The surface this binder covers on the OsmC family protein of Vibrio ishigakensis consists of an exposed strand edge and the helices beside it. The binder, a 92-residue miniprotein, lays its third strand along that edge and rests its helix against the target's helices. All structures and binding effects here come from computation and may be mistaken.

Target sequence: MPHKKIEVSTKMSKGWKVTAQVREHSLVIDQPSGGNEGANPLETFVFSLAGCISTIAKMVAREQKIELKGIEVDISADINTDALSANRAMTLWASRV

Starting binder: SSKLSLSSLRANVRPAGPNGDDAEAEARMRFSDDDDDEAEMVLRVRIRFFTDDADNFRSIFRALGRAIREDVSDESAAIIAAVFAAVAEDDD

This is the structural model for those sequences.
């Protein structure tokens, strides 16, 4: 089986918007308090996780010859920094999600 | 500057609902830095299947549970740790 490699590059300038071109697709990450032109980094991460879960579930169902009419995934992420000493970047990021 | 490293990752997947048409998972990721500061992120995942064949849900569910544990294990944890480390190093 051939080895498959995944590469992604992003750009960010003065604002909070992060952009990437992945093959023919454009992806945008932003902040609600910034330009709000895309989901934030954590939202985008959990979106990709839900995407992986959905894809693997469909592959497993196909392998077992089970017909799926659909799959829905809900993800919530809670970040707890109460045990930390002051970490400015971590605290600020947590307050934005 | 501090860097967050993943110190532990624990995940569970279990069936939910009377027909086995739901799955619930909870992943707890704990991160520590060089100063022994810790952060925890909890992911709660609910997955709903829509199918007419309830007898086969258990097989899909077990295979999916194993795949989720593998995906959230070392590679997913490293990605999450890198994101947190990058955020922690932005001092402006």
């Amino acid at each position: 089986m051939p080895h498959k490699k995944i590469e992604v590059s992003t750009k960010m300038s003065k604002g909070w918007k992060v952009t990437a071109q992945v093959r023919e697709h454009s992806l945008v990450i932003d902040q609600p308090s910034g330009g709000n032109e895309g989901a934030n980094p954590l939202e985008t991460f959990v979106f990709s996780l839900a995407g992986c879960i959905s894809t693997i579930a469909k592959m497993v169902a196909r392998e077992q010859k089970i017909e799926l009419k659909g799959i829905e995934v809900d993800i919530s992420a809670d970040i707890n920094t109460d045990a930390l000493s002051a970490n400015r970047a971590m605290t600020l990021w947590a307050s934005r999600v | 500057s501090s860097k967050l490293s993943l110190s532990s990752l624990r995940a569970n997947v279990r069936p939910a609902g009377p027909n086995g048409d739901d799955a619930e998972a909870e992943a707890r990721m704990r991160f520590s830095d060089d100063d022994d500061d810790e952060a925890e992120m909890v992911l709660r995942v609910r997955i709903r299947f829509f199918t007419d064949d309830a007898d086969n849900f258990r097989s899909i569910f077990r295979a999916l549970g194993r795949a989720i544990r593998e995906d959230v294990s070392d590679e997913s944890a490293a990605i999450i740790a890198a994101v947190f480390a990058a955020v922690a190093e932005d001092d402006d």

Each step makes substitutions in the best design so far and is judged against it. Substituted residues always belong to the binder.

Does the p.Met41Trp + p.Phe49Tyr variant represent an improvement in predicted binding? No, a regression. Met41 and Phe49, toward opposite ends of the pairing strand, pack against target Ile79 and Leu68. The variant cannot be placed reliably on the target, so its contacts are unknown. Either the bulky tryptophan or the added hydroxyl could be hard to accommodate.

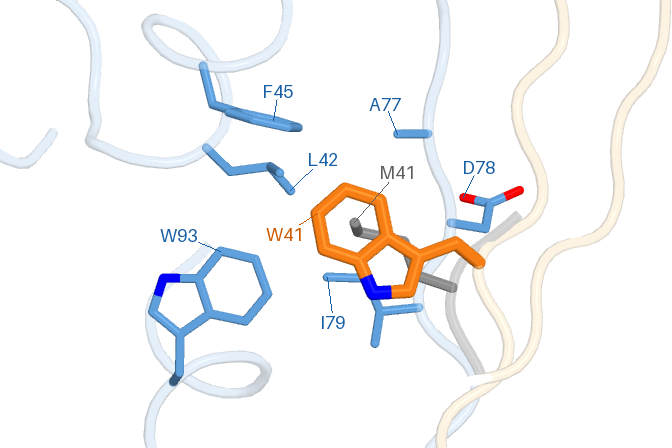
The p.Met41Trp site, with the old side chain in gray, the new one in orange and target residues, including Phe45, Ile79 and Trp93, in blue. Throughout, dashed lines are the polar contacts of just the one model drawn; only those that persist from model to model count as bonds in the text.

Is this binder improved by p.Leu43Lys + p.Ile60Val? It appears not; predicted binding worsens greatly. Leu43 on the strand contacts target Ala77, and Ile60 on the helix contacts target Ala61 and Ile66. No dependable binding arrangement emerges afterward. Lysine brings charge to a nonpolar contact while valine shortens another, and either may contribute.

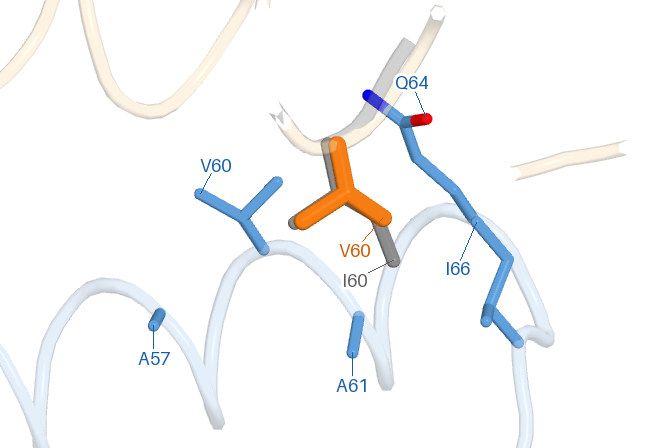
The p.Ile60Val substitution near target Val60, Ala61 and Ile66.

Would you expect p.Met41Ser to loosen this binder's hold on the target? Yes, it loosens in the prediction. Where methionine packs against target Ile79, the small, polar serine only grazes Asp78, Ile79 and Asn80. The binder shifts, and its Asp33 gains a salt bridge to target Arg88, which apparently does not make up for the lost nonpolar contact.

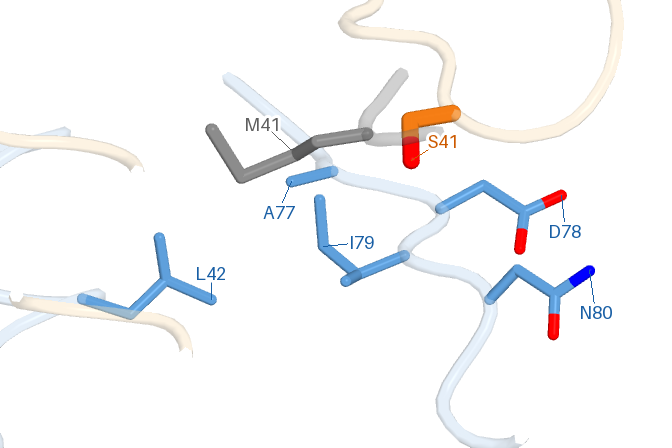
The p.Met41Ser substitution beside target Asp78, Ile79 and Asn80.

Does p.Val42His + p.Val45Asn represent an improvement in modelled binding? No, a regression. Val42 forms a backbone hydrogen bond with target Asp78, and Val45 lies against target Ile75. The variant's position on the target is uncertain. Valine's branched side chain favors strands, so two polar replacements may unsettle the pairing as well as removing nonpolar surface.

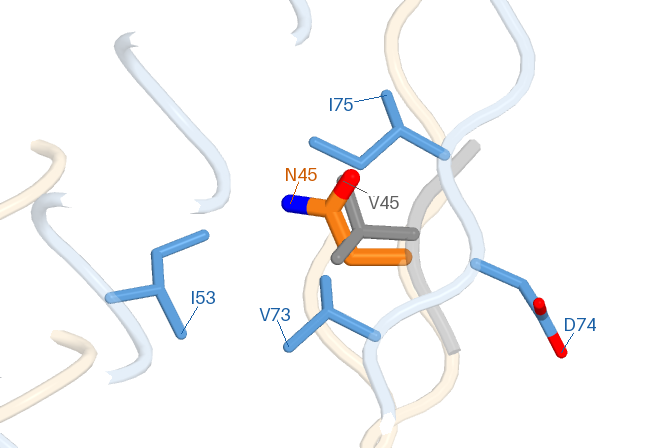
The p.Val45Asn substitution with target Ile53, Val73 and Ile75.

Is this binder improved by p.Arg44His? It appears not; predicted binding hardly changes. Histidine keeps the backbone hydrogen bond to target Ser76 but gives up arginine's salt bridge to target Asp78, while binder Phe84 gains contact with target Ile79. That bridge seems dispensable here, and the substitution is not kept.

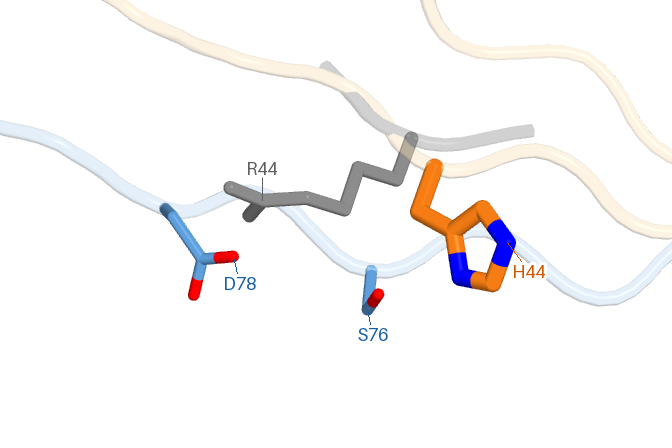
The p.Arg44His substitution opposite target Ser76 and Asp78.

Would you expect p.Met41Val + p.Glu75Trp to loosen the hold? No, it is predicted to tighten greatly, and this becomes the best design so far. On the helix, Glu75 has no lasting target contact, whereas Trp75 packs against target Phe45. Val41 only brushes target Ile79. The binder shifts, bringing its Leu4 against target Leu84 and its Asp33 and Asp37 to target Arg88. A broad aromatic ring covering a phenylalanine is a plausible source of the gain, though the two substitutions are not separated.

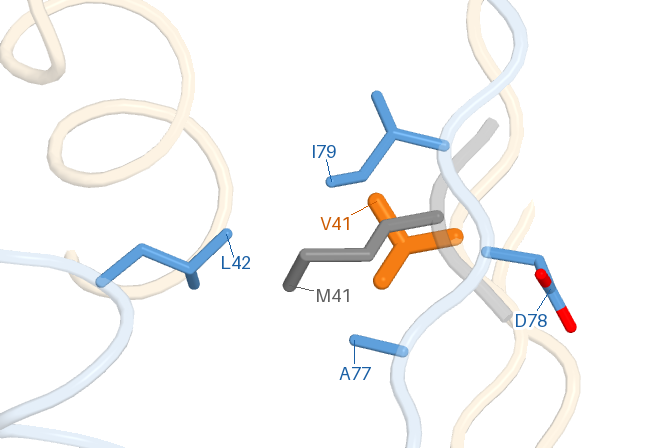
The p.Met41Val substitution near target Leu42, Asp78 and Ile79.

Does p.Asp37Leu + p.Arg48Lys represent an improvement in predicted binding? No, a regression. Asp37 touches target Leu84 and forms a salt bridge with Arg88; leucine does neither. Lys48 retains the backbone bond to target Glu72 but loses arginine's salt bridges to Glu72 and Asp74. Lysine is also positive, but its shorter reach and compact tip may span these acids poorly. Either loss could matter.

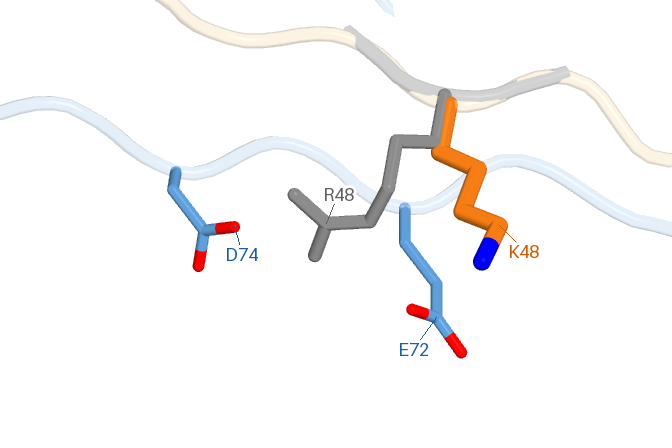
The p.Arg48Lys substitution opposite target Glu72 and Asp74.

Is this binder improved by p.Asp37Ala + p.Glu89Lys? It appears not; computed binding worsens. Alanine loses the salt bridge to target Arg88 and scarcely reaches Leu84. Near the helix end, Lys89 packs against target Trp16, Gln31 and Ser33, where glutamate only skims Ser33. The added contact may be worth less than the lost charge pair.

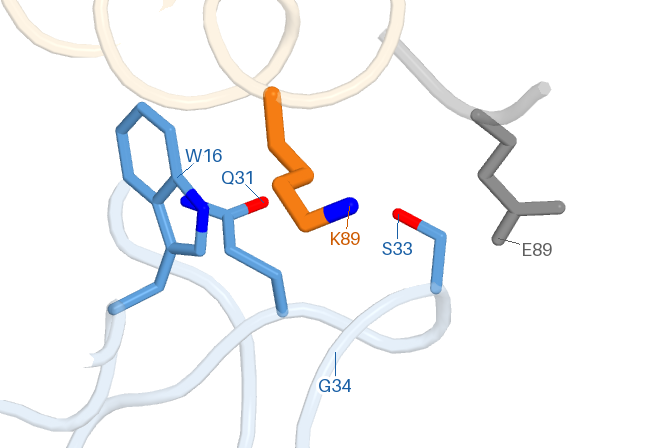
The p.Glu89Lys substitution near target Trp16, Gln31 and Ser33, with the old binder laid onto the new pose.

Would you expect p.Arg44Lys + p.Trp75Ala to loosen the hold? Yes, the predicted hold loosens greatly. Lys44 keeps its backbone bond to target Ser76 but lacks the bridge to Asp78, and Ala75 cannot reach target Phe45 as tryptophan does. Since histidine loses the same bridge with little effect in the starting design, removing the tryptophan is the likelier cause.

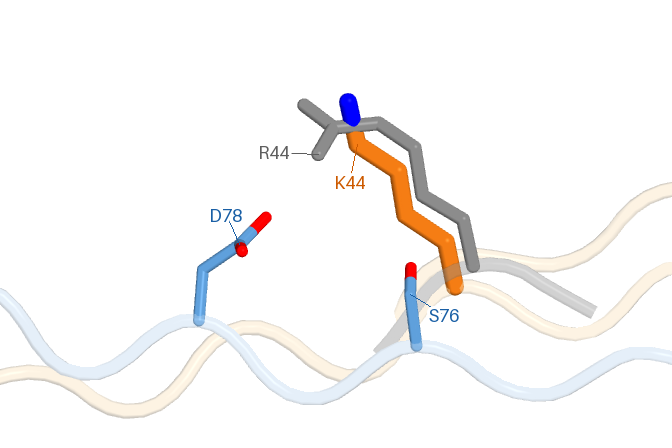
The p.Arg44Lys substitution beside target Ser76 and Asp78.

Does p.Ala82Val represent an improvement in modelled binding? No, a regression. Ala82 on the helix sits against target Pro41 and Leu42; valine keeps only Leu42. Some contacts appear elsewhere, but binder Ile60 and Leu64 lose theirs with target Ala57 and Ile53, respectively. The branched side chain may wedge the helix out of its close fit.

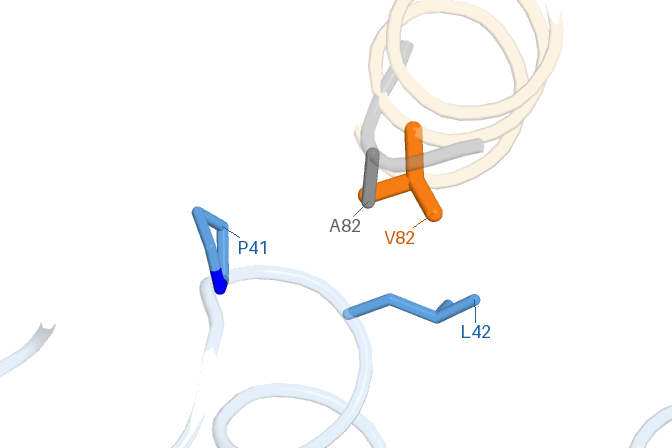
The p.Ala82Val substitution with target Pro41 and Leu42.

Is this binder improved by p.Asp37Lys + p.Leu64Asp? It appears not; predicted binding is far worse. Lysine replaces the acidic partner of target Arg88 with a like charge, and the bridge disappears. Leu64 on the helix nestles among target Ile53, Ile56 and Ala57, while aspartate makes no stable contact. The binder shifts, and both substitutions look chemically mismatched to their surroundings.

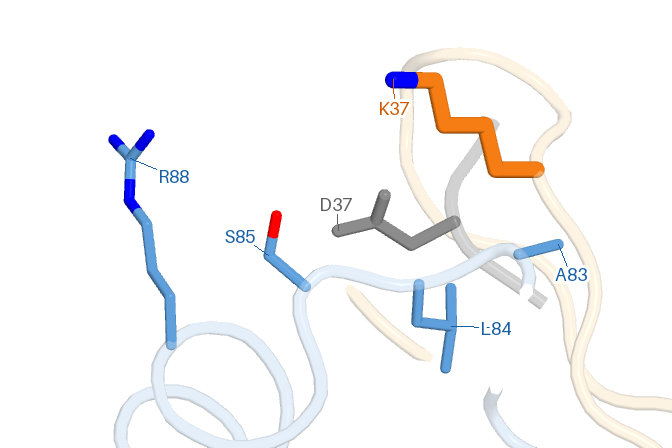
The p.Asp37Lys substitution near target Leu84 and Arg88.

Would you expect p.Glu38Arg + p.Phe84Gln to loosen the hold? Yes, it loosens in the model. Strand position 38 makes only glancing contact with either side chain. Phe84 on the helix, however, packs against target Leu84, Ala89, Leu92 and Trp93, and polar glutamine abandons that patch. The salt bridges to target Arg88 also vanish. Losing the ring is the more plausible cause, though it is not tested alone.

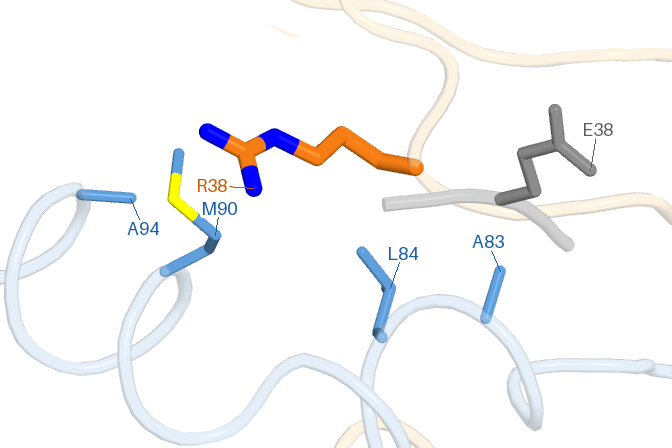
The p.Glu38Arg substitution near target Ala83 and Leu84.

Does p.Asp55Asn + p.Leu64Asp represent an improvement in predicted binding? No, a large regression. Loop position 55 has no persistent target contact before or after. Asp64 again loses leucine's packing with target Ile53, Ile56 and Ala57, and the binder shifts. Two large setbacks sharing this substitution suggest that the patch needs a nonpolar partner, since burying a carboxylate is costly.

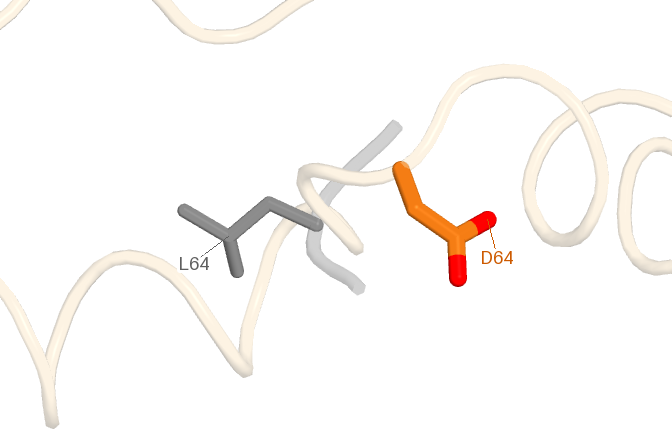
The p.Leu64Asp substitution, with the old binder laid onto the new pose and no target residue close enough to be drawn.

Is this binder improved by p.Phe49Leu? It appears so; predicted binding improves, making this the best design so far. Phenylalanine packs against target Ala57, Leu68 and Ile71, and leucine retains Leu68 and Ile71. A few contacts elsewhere also disappear, so added contact does not explain the gain. A smaller, more flexible nonpolar side chain may simply fit with less strain.

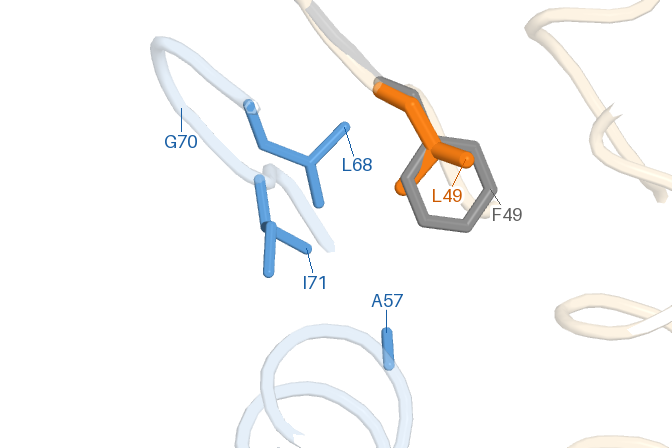
The p.Phe49Leu substitution among target Ala57, Leu68 and Ile71.

Would you expect p.Arg46Gln to loosen the hold? Yes, the modelled hold loosens greatly. Both residues make the same backbone hydrogen bond with target Asp74, so the local contacts do not account for it. The binder shifts, and its Asp52 ends up near the like charge of target Glu67. Arginine may help by offsetting the negative charge along this acidic strand.

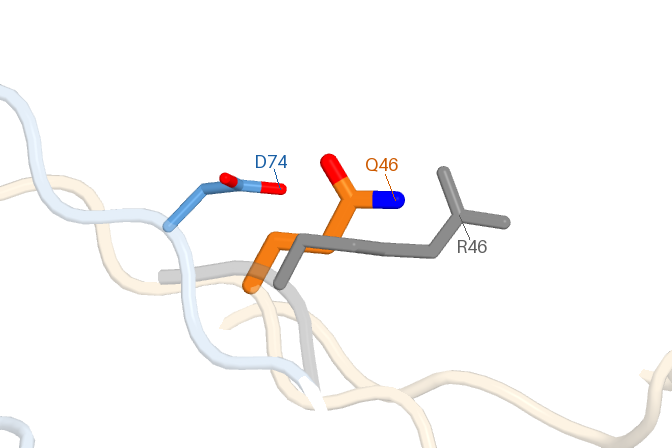
The p.Arg46Gln substitution opposite target Asp74.

Does p.Glu38Arg + p.Ala86Gln represent an improvement in predicted binding? No; it is about the same, and the pair is not kept. Arg38 packs against target Ala83 and bonds to it backbone to backbone, where glutamate makes only light contact. On the helix, Gln86 hydrogen-bonds to target Asn40, which alanine hardly reaches. Such peripheral bonds may merely replace bonds to water.

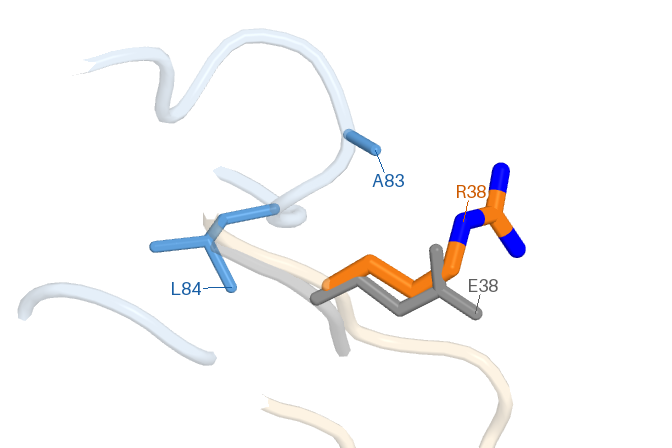
The p.Glu38Arg substitution beside target Ala83 and Leu84.

Is this binder improved by p.Asp36Gly + p.Ala86Gln? It appears not; computed binding is essentially unchanged, and neither substitution is kept. Asp36 has no regular target partner, and glycine only grazes target Ala83. Gln86 again bonds to target Asn40 and now also packs against Leu42. Extra contacts at the rim once more bring no evident gain.

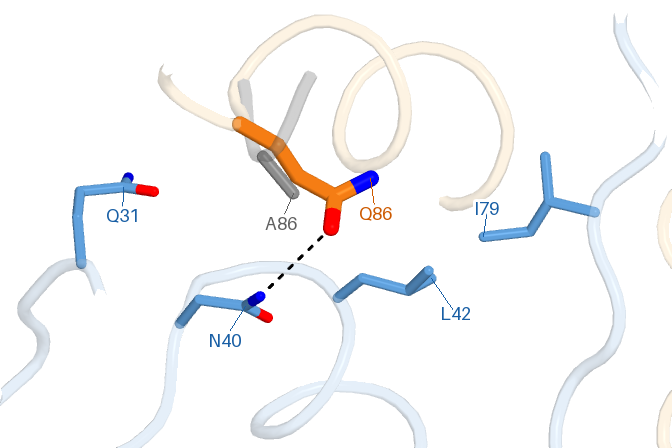
The p.Ala86Gln substitution near target Asn40 and Leu42.

Would you expect p.Ser2Leu + p.Ala81Glu to loosen the hold? Yes, it loosens greatly in the prediction. Neither position, one in the opening loop and one in the helix, holds a target contact before or after. Binder Leu4 loses its packing with target Leu84, and binder Arg48 its bridge to target Asp74. The contacts leave so large a drop unexplained, though a disturbance of the binder's own fold is possible.

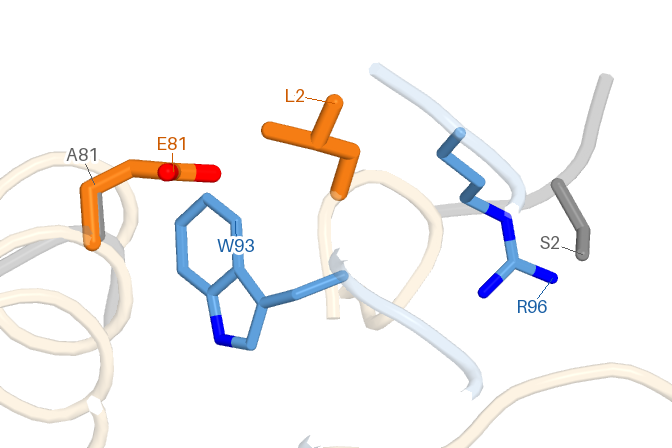
The p.Ser2Leu + p.Ala81Glu variant with target Trp93 and Arg96, the old binder laid onto the new pose.

The best design overall carries p.Met41Val + p.Phe49Leu + p.Glu75Trp. It is predicted to bind far better than the starting design, with a confidently modelled interface.

Final binder: SSKLSLSSLRANVRPAGPNGDDAEAEARMRFSDDDDDEAEVVLRVRIRLFTDDADNFRSIFRALGRAIREDVSDWSAAIIAAVFAAVAEDDD

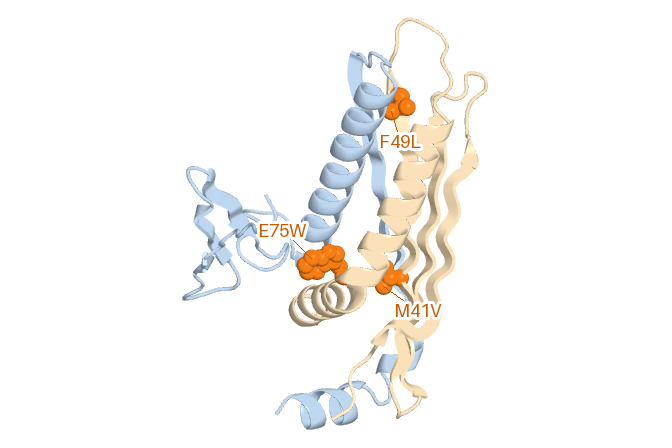
The whole final complex, with the target in pale blue, the binder in pale orange and the side chains that differ from the start as orange spheres.

For this target, the predictions favor a strand that pairs through its backbone from binder Glu40 to Phe50, along target Asn80 to Lys69. Its packing face is nonpolar, with Leu43, Val45 and Ile47, and leucine is preferred to phenylalanine at 49. Its other face carries arginines along the target's acidic residues: Arg46 is favored over glutamine, Arg48 probably helps by bridging target Glu72 and Asp74, and position 44 tolerates histidine. Position 41 accepts valine, at least alongside Trp75, while serine fares worse than methionine.

On the helix, the predictions favor a large aromatic at 75 against target Phe45, nonpolar Ile60 and Leu64 over the helix bearing target Ile53 and Ala57, a small alanine at 82, and Phe84 against target Leu84. An acidic residue at 37 appears to suit target Arg88. Several of these preferences rest on paired substitutions and remain tentative. The changes to avoid are charged or polar groups in the nonpolar patches, extra bulk at 82, and loss of the charges that complement the target at 37, 46 and 48. Added hydrogen bonds at the rim bring little predicted benefit, and positions that do not touch the target are not necessarily free to change.